The target is NAD(P)H azoreductase from Mycolicibacterium smegmatis.

Target sequence: MESALQWVSLRPSAFVSNFLGMWAPQLQAGDVVAGPYATASMAPIAEHDIAAVAAHALLTDDLVGQKVPLTGPQALTNADLVDIIGGVLGRPLRYQEIPAVAVRQRFIALGFPAAFADAYIQLLAATVDKPALVTHDVEKILGRPATTFAEAVSTHRDLFAKH

Starting nanobody, numbered sequentially along the chain: EVQLVESGGGLVQAGGSLRLSCAASGFTFSDSGYYWYRQAPGKEREWVAAIIRGDIISYADSVKGRFTISRDNSKNTVYLQMNSLKPEDTAVYYCNVRIRLSDGGTEAYWGQGTQVTVSS

In silico complex, binder last:
């Protein structure tokens, strides 16, 4: 006797933890984050919200056969993200946009292939001045608000402390 | 000139309520990020609540479910409704605005603070 597999496809956006990890060293050293395209937009999702939806999907049948796009609750630019970190920490932080050429050179200096740097820059360029897609599936599935970027930052305050 | 003026602080017994106001002037109110902080005696200033672009609201864990941040664009005012107050909520409460500059940077402005005292 054979049974068909039941499946759910969870499609999360960029993880909050990636931004916190990427920027922590710069914010430990000073009040400026340098990077590409200040107005590139995303809707970062907290990892524990992804985990909670995954647990729900494993314990119920209501998502079977669905492709579930999961985002955080807010479309935010790179400038917005750094600004929110500053607001939660009470620091005068800013995002300094630098030219794509300079961003490419920084990636290469850090050991990334040039093709990777080019793909990353092209991806961000495509999101400039276009608000990221925000879905509400986290809230709908869990019956609670999705974790905001500010809330995630507040639980990791020590990560940004200057040394 | 950017100004933030907090009001509504005072003395209240534990379990009581207060509503703080932060009146804003000298800038375009609608696109700014607004934050409440507090500083208890002998402690570092801590973040309490935020209402930011798109009216996304966030709270520190210590006040979630008890405090509500809101704004009224017609009055250029941000509010903090504080319910179920506890002695550990005793602090000077500060309003803060973060204003986006044309170069993509941000400037932060602070109010003078309003004292909240919760007696046990």
């Amino acid at each position: 006797m054979e049974s068909a597999l039941q499946w759910v496809s969870l499609r999360p956006s960029a993880f909050v933890s990636n931004f916190l990890g990427m920027w922590a060293p710069q914010l430990q050293a000073g009040d400026v984050v340098a990077g590409p395209y200040a107005t590139a937009s995303m809707a970062p999702i907290a990892e524990h919200d992804i985990a909670a939806v995954a647990a729900h999907a494993l314990l119920t049948d209501d998502l079977v056969g669905q492709k579930v796009p999961l985002t955080g609750p807010q479309a935010l630019t790179n400038a917005d993200l750094v600004d929110i970190i500053g607001g939660v920490l009470g620091r005068p932080l800013r995002y300094q946009e630098i030219p794509a050429v300079a961003v490419r050179q920084r990636f290469i200096a850090l050991g990334f292939p040039a093709a990777f740097a080019d793909a990353y820059i092209q991806l961000l360029a495509a999101t400039v001045d276009k608000p990221a897609l925000v879905t509400h599936d986290v809230e709908k599935i869990l019956g609670r608000p999705a974790t905001t970027f500010a809330e995630a930052v507040s639980t990791h305050r020590d990560l940004f402390a200057k040394h | 000139e950017v100004q933030l003026v907090e009001s509504g602080g005072g003395l209240v017994q534990a379990g009581g309520s207060l509503r703080l106001s932060c009146a804003a002037s000298g800038f375009t109110f609608s696109d700014s990020g607004y934050y409440w902080y507090r500083q208890a005696p002998g402690k570092e200033r801590e973040w309490v609540a935020a209402i930011i672009r798109g009216d996304i609201i966030s709270y520190a864990d210590s006040v979630k479910g008890r405090f509500t941040i809101s704004r009224d664009n017609s009055k250029n005012t941000v509010y903090l409704q504080m319910n179920s107050l506890k002695p550990e909520d005793t602090a000077v409460y500060y309003c803060n605005v973060r204003i986006r500059l044309s170069d993509g940077g941000t400037e932060a402005y602070w109010g003078q603070g309003t004292q909240v005292t919760v007696s046990s």

All structures and effects described here were computed, and none has been confirmed by experiment.

The first variant was Tyr35Val+Arg53Ser+Arg100Val. The nanobody's Tyr35 lay against target Gly87, Arg53 had a backbone hydrogen bond to target Gln74 and a salt bridge to Asp80, and Arg100 touched target Ala79 while pairing with Asp80 and Asp83. The combination was predicted to be severely damaging, leaving no reliable binding mode. Removing positive charge opposite the acidic residues was a plausible cause, though losing the tyrosine may also have mattered.

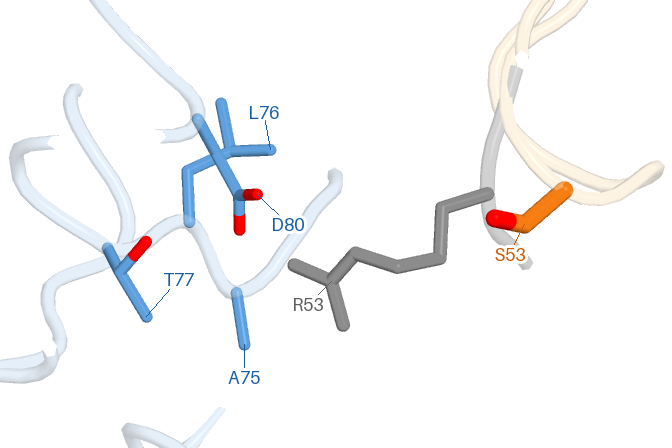
Arg53Ser, overlaid on the earlier pose near target Thr77 and Asp80, with the old side chain gray, the new one orange and target residues blue. Dashes in these pictures mark polar contacts in a single prediction; only those that persist from model to model count as bonds in the text.

Ser58Asp+Thr106Ser was also made from the starting design. In CDR2, Ser58 hydrogen-bonded to target Thr148 and touched Glu151; in CDR3, Thr106 hydrogen-bonded to target Asp83. The predicted effect was strongly negative, and the nanobody's placement became uncertain. An aspartate might have been repelled by Glu151, but the swaps were not separated.

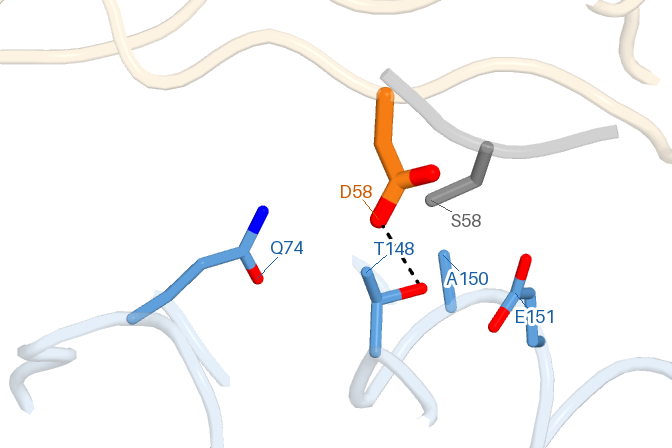
Ser58Asp beside target Thr148, Ala150 and Glu151.

Asp55Gly changed a CDR2 residue that had no consistent contact with the target. It was predicted to be beneficial, and this variant became the working design, the base for further swaps. Glycine made no consistent contact either, so the contacts did not explain the gain.

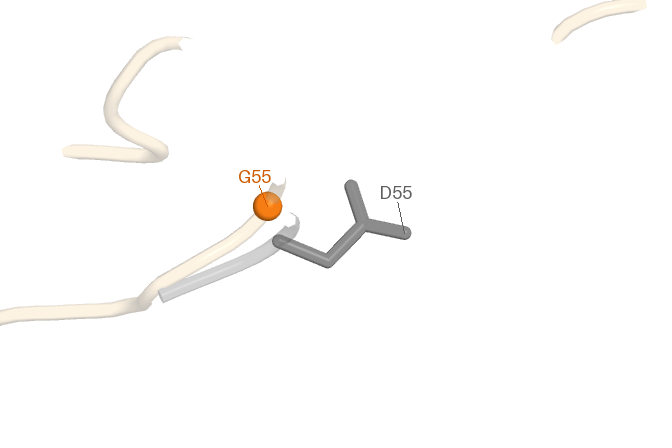
Asp55Gly, with no target residue near enough to show.

Ser58Thr added a methyl group to the serine bonded to target Thr148. This was predicted to diminish binding sharply, and no dependable complex emerged. Because threonine retains a hydroxyl, the result suggested that the site had little room for a branched side chain.

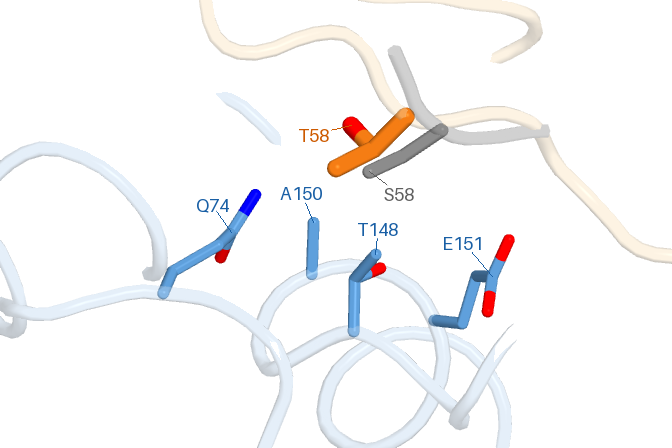
Ser58Thr near target Gln74, Thr148 and Glu151.

Ile56Met replaced a CDR2 side chain resting against target Gln74 and Thr148. The swap was predicted to be neutral and was not kept. Methionine preserved those contacts and also reached target Pro73, so this spot apparently accepted a longer hydrophobic group without rewarding it.

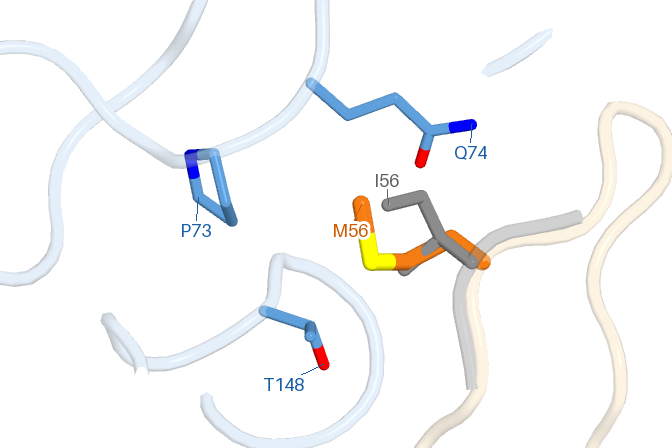
Ile56Met with target Pro73, Gln74 and Thr148.

Ile56Thr+Ser58Pro+Thr106Phe altered the isoleucine beside target Gln74 and Thr148, along with the hydroxyl-bearing residues bonded to target Thr148 and Asp83. The variant was predicted to bind far worse and could not be placed with confidence. Neither proline nor phenylalanine can supply a side-chain hydrogen bond, which may have contributed.

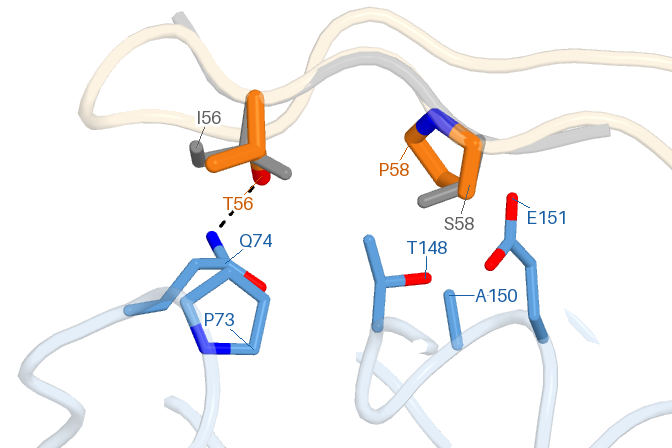
Ser58Pro and Ile56Thr near target Pro73, Gln74, Thr148 and Glu151.

Next came Arg53Lys+Ile56Val+Ser58Pro. In the working design, Arg53 held target Gln74 through a backbone hydrogen bond, Ile56 touched Gln74 and Thr148, and Ser58 bonded to Thr148. The set was predicted to be deleterious. Lys53 kept the backbone bond and formed a salt bridge to target Asp80, while Val56 retained the isoleucine's contacts. Pro58 sat against target Ala150 and Glu151 without bonding to Thr148, making that lost bond the likeliest cause.

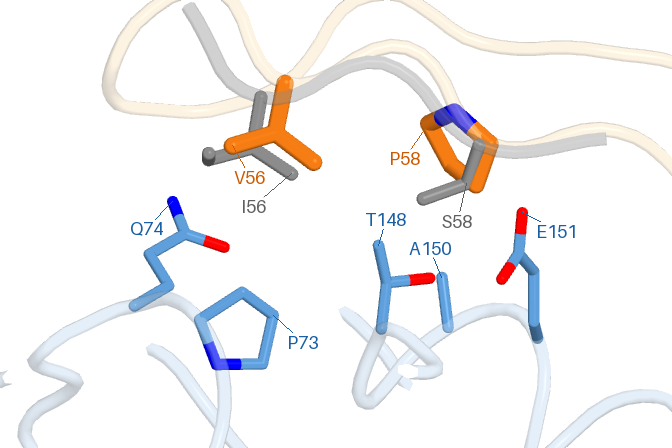
Ser58Pro and Ile56Val with target Gln74, Thr148, Ala150 and Glu151.

Gly54Tyr+Arg98Phe introduced aromatic rings into CDR2 and CDR3. Gly54 only grazed target Gln74, whereas Arg98 formed a salt bridge to target Asp83, lay across Gly86 and Gly87, and hydrogen-bonded to the backbone of Arg91. The pair was predicted to be highly damaging, with no trustworthy pose. Phenylalanine could not reproduce arginine's polar bonds, although added bulk at 54 may have shared the blame.

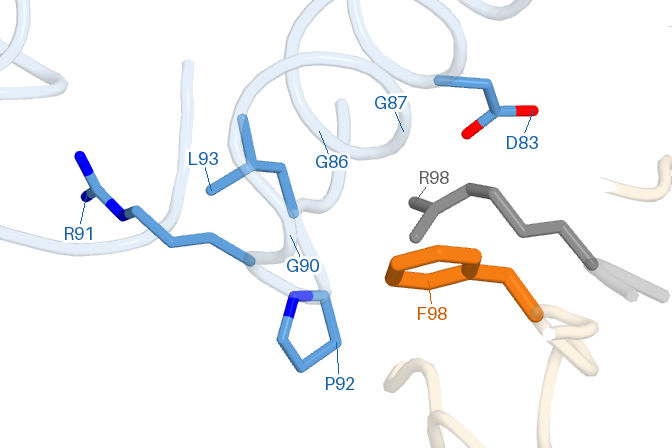
Arg98Phe near target Asp83, Gly86, Gly87 and Arg91.

Arg98Gln gave that same partner of target Asp83 and Arg91 a shorter, uncharged side chain. Its predicted effect was negative. Gln98 touched only target Gly87, and the nanobody's Thr106 traded its bond to Asp83 for one to the target's Leu93 backbone. Other gains, including a bond from framework Tyr37 to the target's Gly90 backbone, did not compensate. Arginine's reach and charge both seemed to matter.

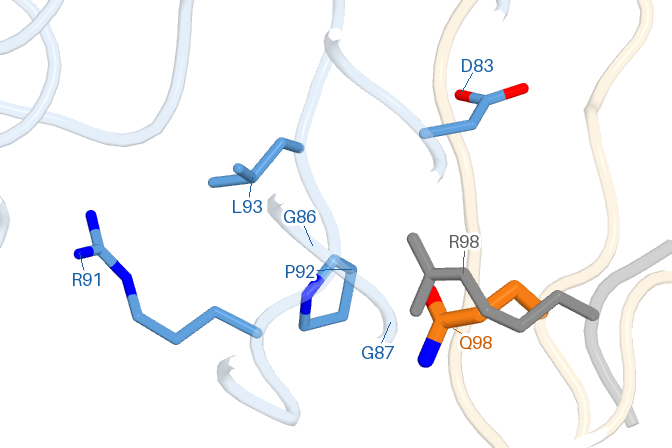
Arg98Gln with target Asp83, Gly87, Arg91 and Leu93.

In Ile57Leu+Gly104His, the CDR2 isoleucine had only marginal contact with target Thr148 and Glu151, and the CDR3 glycine had no steady partner. The variant was predicted to boost binding and became the working design. Leu57 remained peripheral, while His104 brushed target Thr39 and Ala79. The histidine may have extended the interface, but such faint contacts could not establish which swap helped.

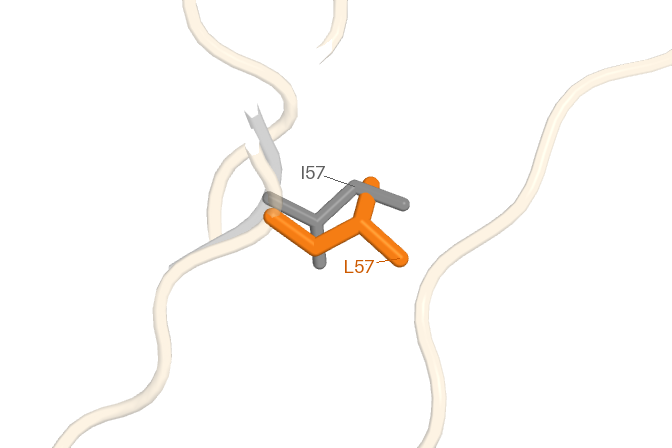
Ile57Leu, with no target residue within drawing range.

Gly55Asp+Leu57Ala+Thr106Ser restored the aspartate at a position with no steady contact, shortened the leucine skimming target Thr148 and Glu151, and trimmed the threonine bonded to target Asp83. Together these were predicted to be advantageous, and all were carried forward. Ser106 kept the hydrogen bond, while positions 55 and 57 stayed on the sidelines. The nanobody's Asp103 gained a salt bridge to target Arg94 and Arg53 settled against target Asp80, although Ile56 lost touch with Thr148. A small shift in the loops may have improved charge pairing, but no single swap could be credited.

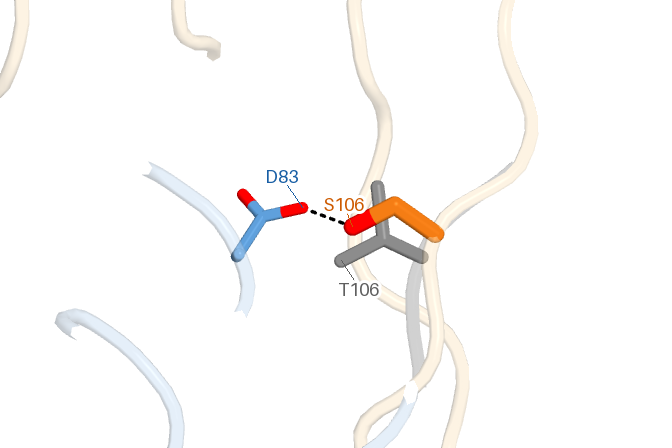
Thr106Ser beside target Asp83.

Ser58Arg put a long, positive side chain in place of the serine bonded to target Thr148 and touching Glu151. Much worse binding was predicted, and no credible pose remained. Any attraction to Glu151 was probably outweighed by crowding and the loss of the hydroxyl.

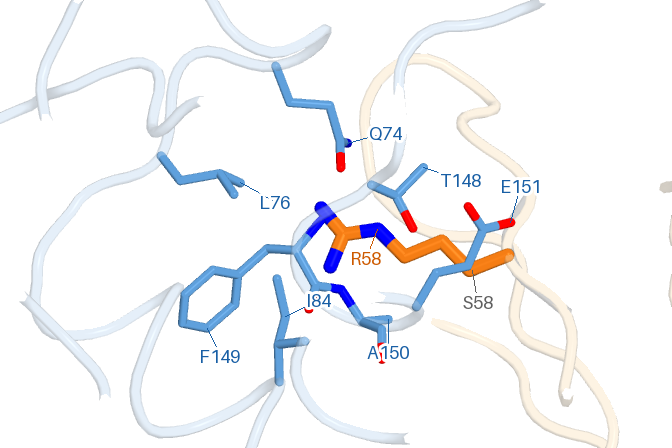
Ser58Arg, overlaid on the earlier pose among target Gln74, Ile84, Thr148 and Glu151.

Tyr59His changed a CDR2 residue that had a backbone hydrogen bond to target Glu151. It was predicted to be tolerated, with no real gain, and the working design stood. His59 kept the bond, as suits an interaction that needs no particular side chain, while Arg53 fitted less closely against target Asp80.

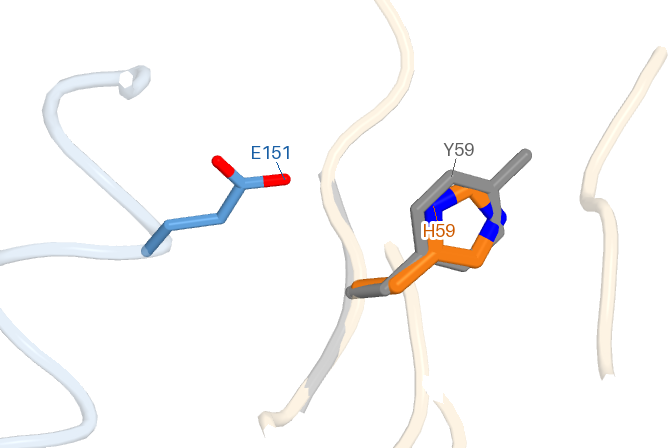
Tyr59His next to target Glu151.

Ile56Asn+Arg98Gln replaced the isoleucine touching target Gln74 and the arginine bonded to target Asp83 and Arg91. The variant was predicted to bind worse. Asn56 still touched Gln74, but Gln98 again retained only Gly87. The nanobody's His104 and Ser106 gained backbone-to-backbone bonds with target Tyr95 and Leu93, respectively, which apparently could not make up for the arginine.

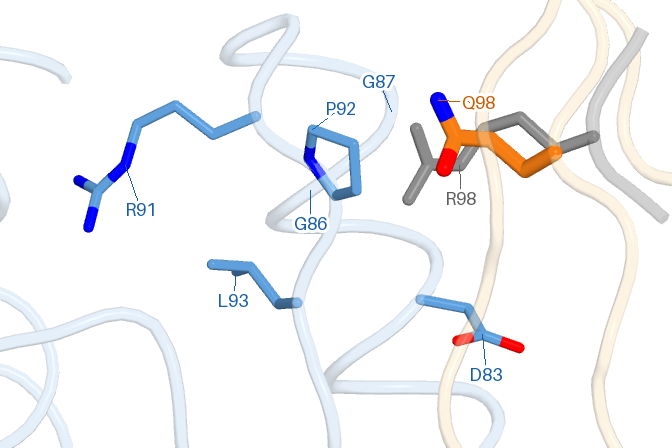
Arg98Gln near target Asp83, Gly86, Gly87 and Arg91.

Tyr35Leu+Ser58Asn+Asp103Asn changed the CDR1 ring lying on target Gly87, the serine bonded to target Thr148, and the aspartate paired with target Arg94. It was predicted to be strongly deleterious, and the binding mode became unreliable. Enlarging position 58 was a likely contributor, but losing the ring or the charge could also have hurt.

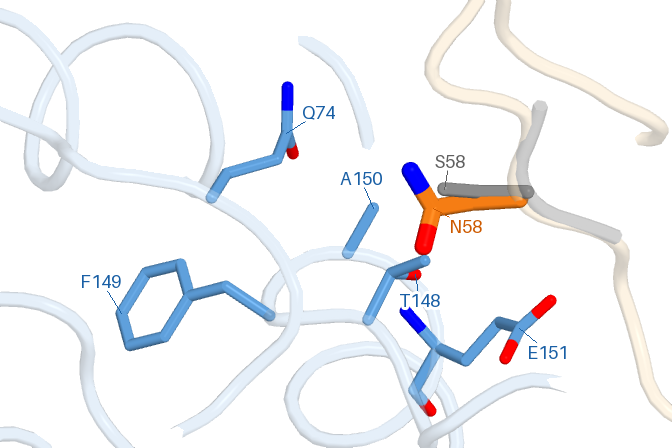
Ser58Asn, overlaid on the earlier pose near target Thr148, Ala150 and Glu151.

The best design overall differed from the start by Ile57Ala+Gly104His+Thr106Ser, position 55 having returned to aspartate. It was predicted to bind far better than the starting nanobody, with a confidently modelled interface in which His104 rested against target Ala38, Ala79 and Tyr95.

Final sequence: EVQLVESGGGLVQAGGSLRLSCAASGFTFSDSGYYWYRQAPGKEREWVAAIIRGDIASYADSVKGRFTISRDNSKNTVYLQMNSLKPEDTAVYYCNVRIRLSDHGSEAYWGQGTQVTVSS

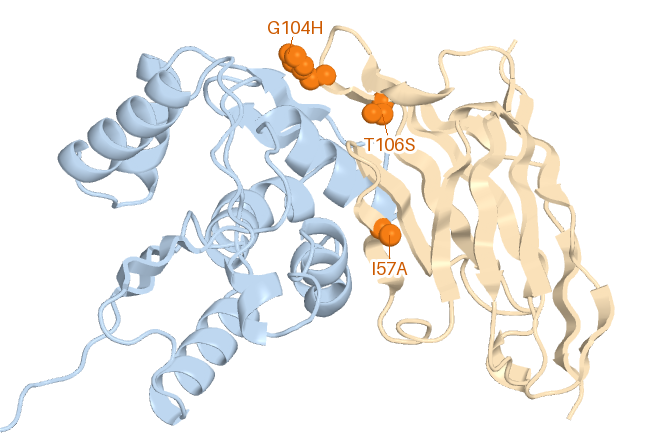
The final complex, with the target pale blue, the nanobody pale orange and side chains that differ from the start as orange spheres.

Against this target, the predictions favor positive side chains facing the helix that carries Asp80 and Asp83: arginine at nanobody position 98, supported by Arg53 and Arg100. They favor serine at 58 to bond with target Thr148, and a small hydroxyl at 106 for Asp83. The best model also has Asp103 paired with target Arg94, histidine at 104, and Lys64 paired with target Glu151. The nanobody's Tyr35 and Tyr37 meet target Gly87, and Trp47 covers Val88, Ala150 and Ser154, though none of these aromatics was varied alone.

Positions 55, 56, 57 and 59 appear more forgiving, and the predicted gains came from variants that changed the margins while preserving the central polar bonds. The main things to avoid are giving up Arg98 and replacing Ser58, even with threonine, since every variant that did either was predicted to bind worse.